Exploring nanobody mutations against ferrous iron transport protein A

The target is ferrous iron transport protein A from Pseudomonadota, and the binder is a 125-residue nanobody. Residues are numbered sequentially along each chain, not by an antibody scheme. Every structure and binding outcome here is a prediction from a modeled interface, not a measurement.

Target sequence: MTMKRKPHTQHPPHRRSAPDTLRGVRPGALTRIAGFAADTAGDLRERLLAYGLIPGQTLRVLAQRPLTVVQIEHTELALEDILAACVEVEAAPDAAA

Starting nanobody: QVQLVESGGGSVQAGGSLRLSCAASGKTSSLYAVGWFRQAPGKEREGVAALFIGYGVAYYADSVKGRFTVSLDNAKNTVYLQMNSLKPEDTALYYCAAIDDNAIAISRPSSYLYWGQGTQVTVSA

Structure prediction before any mutation:
């Protein structure tokens, strides 16, 4: 049996002047979870919450492309880009400004 | 629904090389990632490397980066771990593991659903 490359999930690209979702955050940057896109399926929302992608949580994006990799405290979490696009973000709190 | 069988373990002197194989069978087309883990006596199981199949990218623990390489032979449904410049501290039981979910904590064993039986690697000084 041959392992196959998974097909890319079609999701319209969304370009913004500032990141509104986790997918758009520059590698190396800190950000904070604001919530989930309105059309996020309930079971997907539950899974993302279980991984620690909770509104108010600060995280650092380690990589984009081909996967969004983030660090939440001591855990590195790899997300397919369509999942990262469902996670809305806001400016991280400026603990030190 | 996926079976994993490791092979290629053995004994080698420090500085040597081994290549481990993880042969997958069953419903392998759904697999998202294959990870390699190891457990030395008296220690916790730790992540060594992971390959994200659809994306062709690999992640490595710092302790093995530059020495170990993970690769896929898609025709044989087999993932390899090439281990070079082996050290005595690499001595462990090595496992491959796999998952068919599109979110994963890369080095956490609980993120992986399918596990092989393990293959022993022993590196003498």

The nanobody's CDR3 loop lies along a target strand, with Asn102, Ile104 and Ile106 making backbone hydrogen bonds to the target's Glu80, Ala78 and Glu76, respectively. Binder Asp101 forms a salt bridge with target Arg47. Residues from CDR1 and CDR2 cover the target's Pro66 and Leu67, and several framework residues meet its N-terminus. Each variant is compared with the incumbent, the best design so far.

1. What happens when binder Gly56 in CDR2 takes on an aromatic ring, Gly56→Phe? Result: the mutation is predicted to be damaging. Gly56 has no steady contact with the target, and the variant has no reliable pose, so contacts cannot explain the loss. A bulky residue may distort the loop between Tyr55 and Val57, which both touch the target. The starting design remains the incumbent.

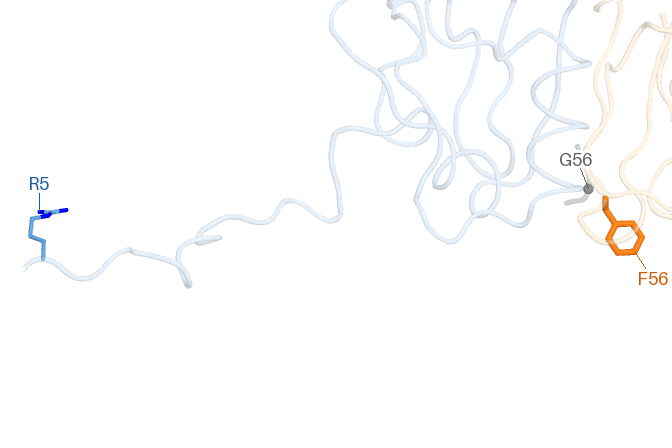
Gly56→Phe near target Arg5, with the old side chain in gray, the new one in orange and target residues in blue. Only one of the repeated predictions is pictured each time, with dashes for its possible hydrogen bonds; the description keeps to bonds found in a majority of the models.

2. How does the binder fare with Ile53→Tyr in CDR2 and Asp100→Arg in CDR3? Result: the pair underperforms in silico and is dropped. Ile53 rests against target Met3 and Lys4, while Asp100 has no lasting target contact. The variant cannot be placed with confidence, and either the larger ring or the charge reversal could be responsible.

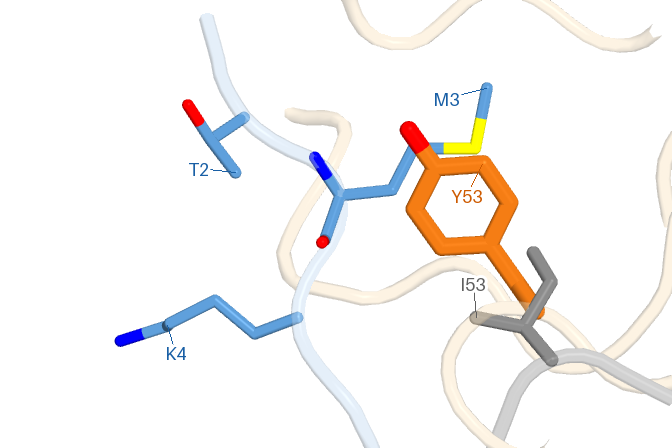
Ile53→Tyr beside target Thr2, Met3 and Lys4, with the variant laid onto the earlier pose.

3. What if two binder tyrosines become arginines, Tyr32→Arg in CDR1 and Tyr55→Arg in CDR2? Result: the calculation disfavors this variant, so the incumbent stays. Both rings lie against target Leu67, and Tyr55 also covers Pro66 and hydrogen-bonds to Glu80. No convincing pose emerges. Flexible, charged side chains probably cover this nonpolar patch poorly, though the two effects cannot be separated here.

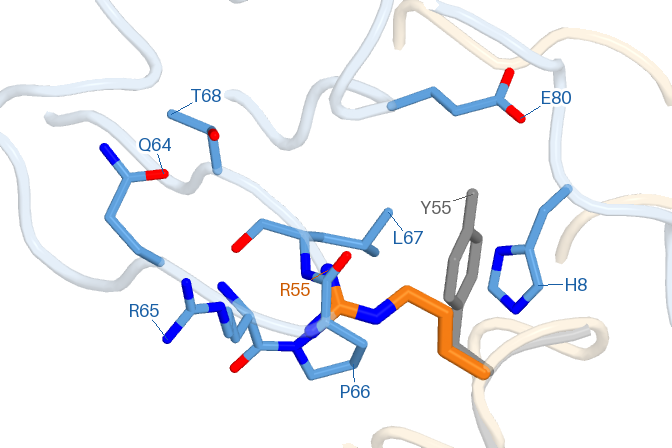
Tyr55→Arg near target Pro66, Leu67 and Glu80, with the variant superimposed on the earlier pose.

4. What does a small polar side chain do in CDR2, as in Gly56→Ser? Result: the mutation is predicted to be tolerated, with essentially no change, and is not adopted. Glycine offers no steady target contact to lose, and the serine variant's pose is uncertain. Comparison with phenylalanine tentatively suggests that this position accepts small residues more readily than large ones.

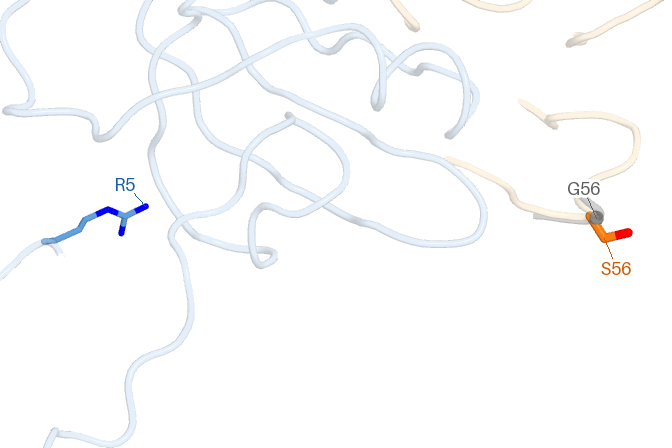
Gly56→Ser, shown with target Arg5.

5. What follows from removing a CDR3 side chain with Asn102→Gly? Result: the variant is favored by the calculation and becomes the incumbent. Asparagine hydrogen-bonds to target Arg47 and Glu80 and presses against Glu80 and Leu83. Glycine keeps only the backbone bond to Glu80. Binder Asp101 gains packing against Arg47, while a few contacts with target Thr2 and Met3 disappear. The lost contacts do not explain the gain, but glycine may let the loop settle more easily along the strand.

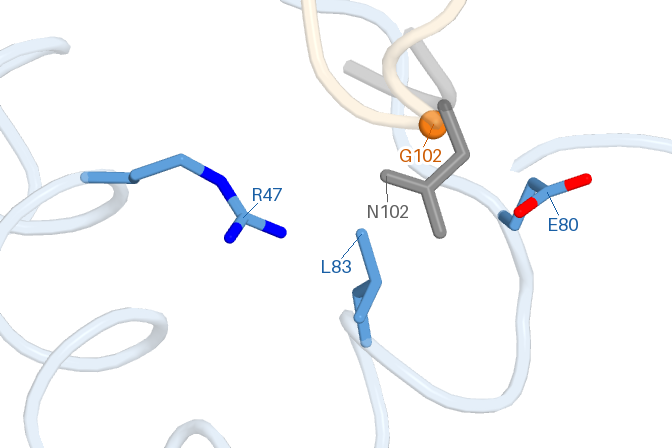
Asn102→Gly, shown with target Arg47, Glu80 and Leu83.

6. How does Tyr55→Arg behave on its own in the new incumbent? Result: it is predicted to be damaging and is set aside. The CDR2 tyrosine sits against target Pro66, Leu67 and Glu80, hydrogen-bonding to the last. Arginine could in principle pair with that glutamate, yet no dependable pose appears. A positive charge seems a poor substitute for a flat ring with a hydroxyl.

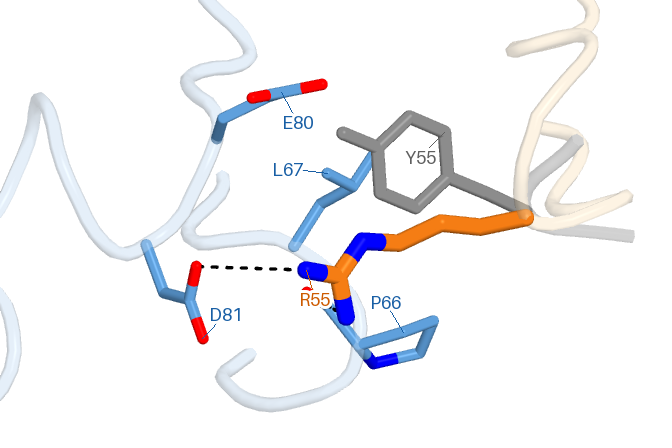
Tyr55→Arg beside target Pro66, Leu67, Glu80 and Asp81.

7. What is the effect of a charge in the middle of CDR3, Ile104→Arg? Result: the variant underperforms severely in silico, and Ile104 stays. This residue bonds to target Ala78 through the backbone, which arginine could also do, but the variant has no trustworthy pose. Branched residues such as isoleucine favor extended strands, so arginine may weaken the pairing or be repelled by nearby target Arg47.

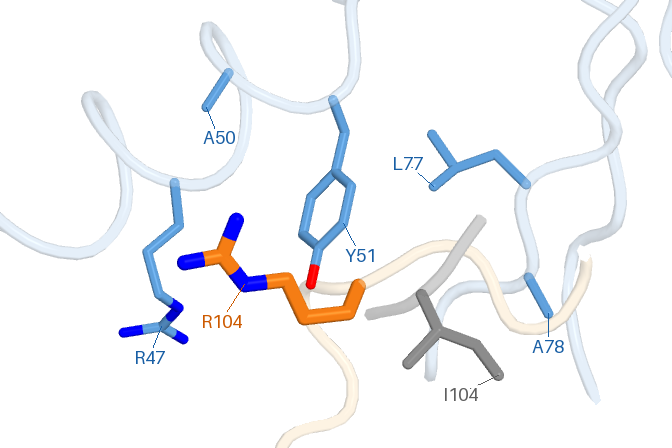
Ile104→Arg near target Arg47, Tyr51 and Ala78, with the variant laid onto the earlier pose.

8. How do Tyr55→Leu and Val57→Thr work together in CDR2? Result: the calculation strongly disfavors the pair, and neither is kept. Both original residues touch target Pro66, and Tyr55 also reaches Leu67 and Glu80. Leucine cannot supply tyrosine's hydrogen bond, and threonine makes a nonpolar position more polar. With no reliable pose and two simultaneous mutations, the cause remains open.

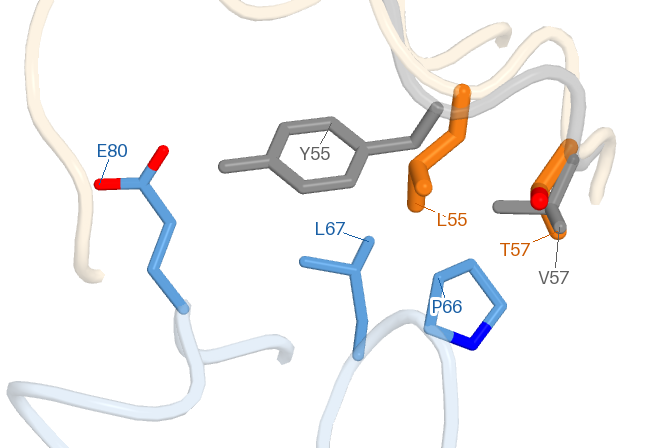
Tyr55→Leu and Val57→Thr by target Pro66, Leu67 and Glu80, with the variant overlaid on the earlier pose.

9. What happens when a CDR2 side chain shrinks with Phe52→Val? Result: the mutation is predicted to be highly damaging and is discarded. Phe52 spans target Leu67 and Ala78, linking the loop patch to the strand that CDR3 follows. The variant's placement is unresolved, but valine is probably too short to bridge them, even though it is also hydrophobic.

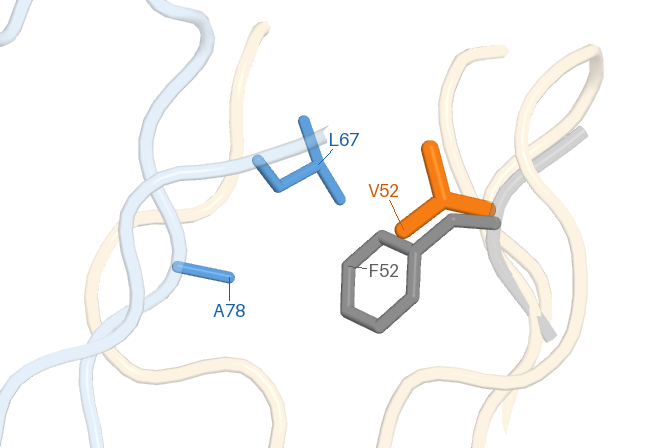
Phe52→Val near target Leu67 and Ala78, with the variant superimposed on the earlier pose.

10. What does adding a hydroxyl in CDR3, Ala103→Ser, do? Result: this variant falls far behind the incumbent in silico and is dropped. Ala103 nestles against target Tyr51 and Leu79, with its backbone hydrogen-bonded to Tyr51. Serine yields no credible pose. Its hydroxyl would plausibly give up water in this nonpolar setting without finding a good partner.

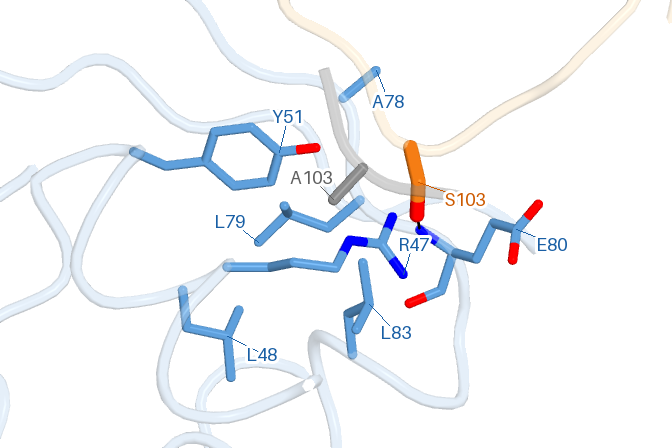
Ala103→Ser among target Leu48, Tyr51, Leu79 and Leu83.

11. And what of a larger, branched residue at that position, Ala103→Ile? Result: the mutation is predicted to be highly advantageous, giving a new incumbent. Isoleucine retains the backbone bond to target Tyr51 and the packing against Tyr51 and Leu79, and it also reaches Leu83. It appears to fill a hydrophobic pocket that alanine only partly occupies. Elsewhere, binder Ala24, Thr28 and Leu31 gain contact with target Met3, while Asp101 loses its packing against Arg47.

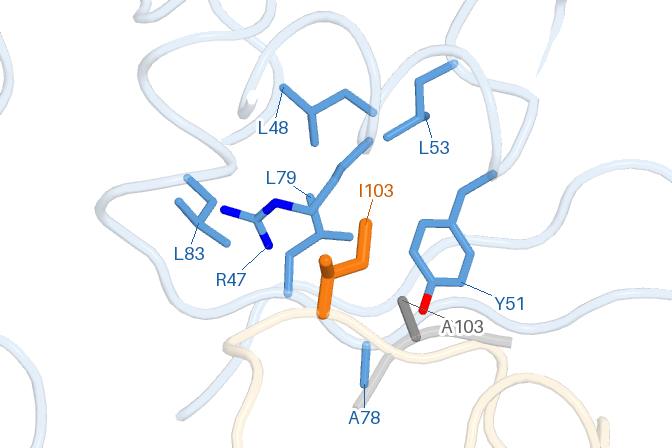
Ala103→Ile among target Leu48, Tyr51, Leu53, Leu79 and Leu83.

12. How does the binder respond to Tyr32→Ile in CDR1? Result: the variant is heavily disfavored by the calculation, so tyrosine stays. In the incumbent, Tyr32 contacts target Arg5, Leu67 and Glu80 and hydrogen-bonds to the backbone of Ala78. Isoleucine only grazes Glu80. Some contacts with the target's N-terminus also vanish, although binder Ile103 now touches Leu77. The shorter side chain likely cannot cover the surface that the ring does.

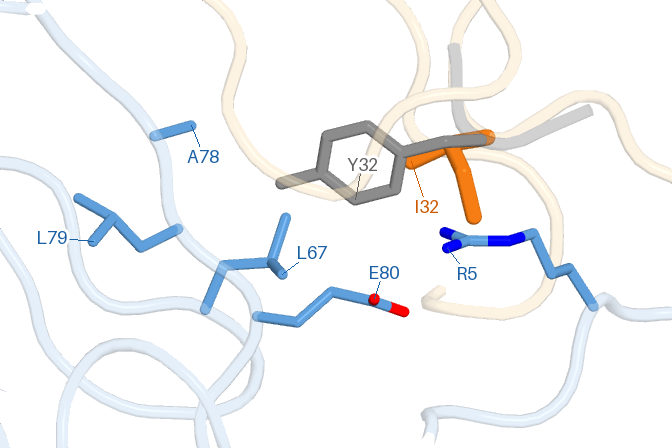
Tyr32→Ile, shown with target Arg5, Leu67, Ala78 and Glu80.

13. What comes of removing a CDR3 charge with Arg108→Leu? Result: the mutation is computed to be neutral, and the incumbent is retained. Arg108 hydrogen-bonds to target Thr75, whereas leucine makes no persistent target contact. Binder Ala24 also loses touch with target Met3. Neither interaction seems to contribute much.

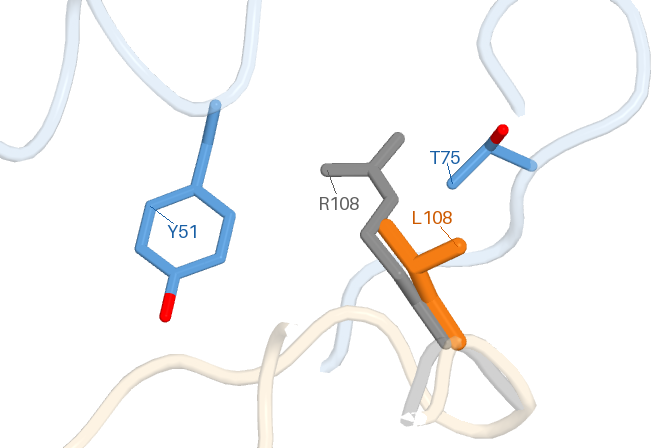
Arg108→Leu near target Tyr51 and Thr75.

14. What happens with Tyr32→Phe in CDR1 combined with Ile104→Val in CDR3? Result: the pair outperforms the incumbent in silico, and both mutations are carried forward. Phe32 keeps a ring against target Leu67 and Glu80 but gives up the Arg5 contact and the hydrogen bond to Ala78. Val104, still branched, preserves its backbone bond to Ala78. The contacts do not account for the gain, and neither mutation can be credited alone. They do suggest that the ring at position 32 matters more than its hydroxyl.

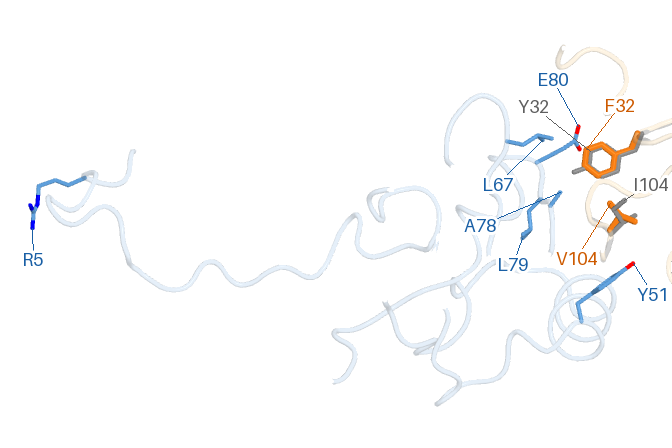
Tyr32→Phe and Ile104→Val, shown with target Tyr51, Leu67, Ala78 and Glu80.

15. What does lengthening an acidic CDR3 residue, Asp101→Glu, do? Result: it is predicted to be tolerated, without a clear gain, so aspartate remains. Both side chains form a salt bridge with target Arg47, and glutamate adds some packing against it. The charge pairing apparently works at either length.

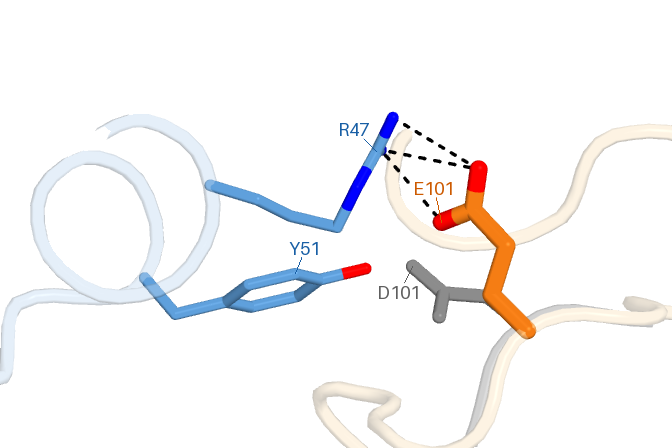
Asp101→Glu beside target Arg47 and Tyr51.

16. How does an aromatic residue fare in CDR3 with Ile103→Phe? Result: the calculation disfavors it, and isoleucine is kept. Phenylalanine still touches target Tyr51, Leu79 and Leu83 and adds Arg47 and Leu48. However, the backbone hydrogen bond to Tyr51 is lost, as is the bond from binder Ser111 to the same tyrosine. The ring may be too bulky for the pocket, gaining contact at the expense of the loop's fit.

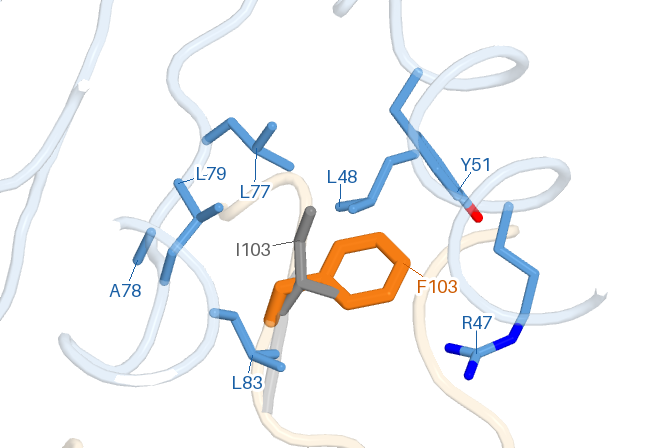
Ile103→Phe among target Arg47, Leu48, Tyr51, Leu79 and Leu83, with the previous binder laid onto the new pose.

The best design overall is variant 14, which carries Tyr32→Phe, Asn102→Gly, Ala103→Ile and Ile104→Val. It far outperforms the starting nanobody in silico, and its interface is modeled with confidence.

Final nanobody: QVQLVESGGGSVQAGGSLRLSCAASGKTSSLFAVGWFRQAPGKEREGVAALFIGYGVAYYADSVKGRFTVSLDNAKNTVYLQMNSLKPEDTALYYCAAIDDGIVAISRPSSYLYWGQGTQVTVSA

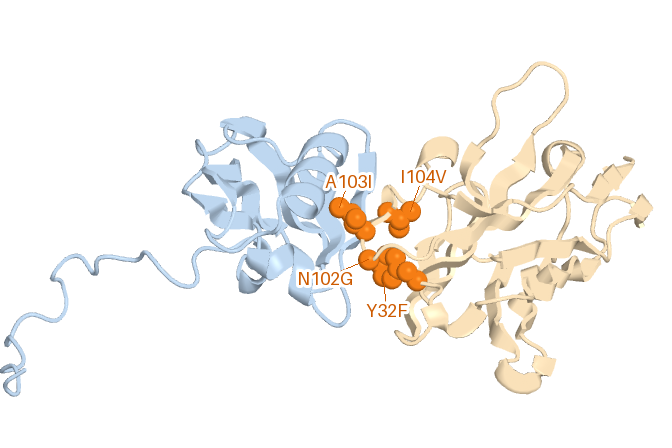
The final complex, with the target in pale blue, the binder in pale orange and side chains that differ from the start as orange spheres.

For this target, the predictions favor a CDR3 whose backbone at positions 102, 104 and 106 pairs with the target's Glu80, Ala78 and Glu76. Glycine suits 102, and a branched nonpolar residue suits 104. Position 103 does best with isoleucine, seated among target Tyr51, Leu79 and Leu83. Either acidic residue at 101 can meet target Arg47, while the bond from binder Arg108 appears dispensable.

Around target Pro66 and Leu67, the predictions favor aromatic rings at binder positions 32, 52 and 55, with Tyr55 also bonding to Glu80. They argue against replacing those rings with smaller aliphatic residues, putting arginine at 55 or 104, adding a bulky ring at 56, or giving 103 a polar or oversized side chain.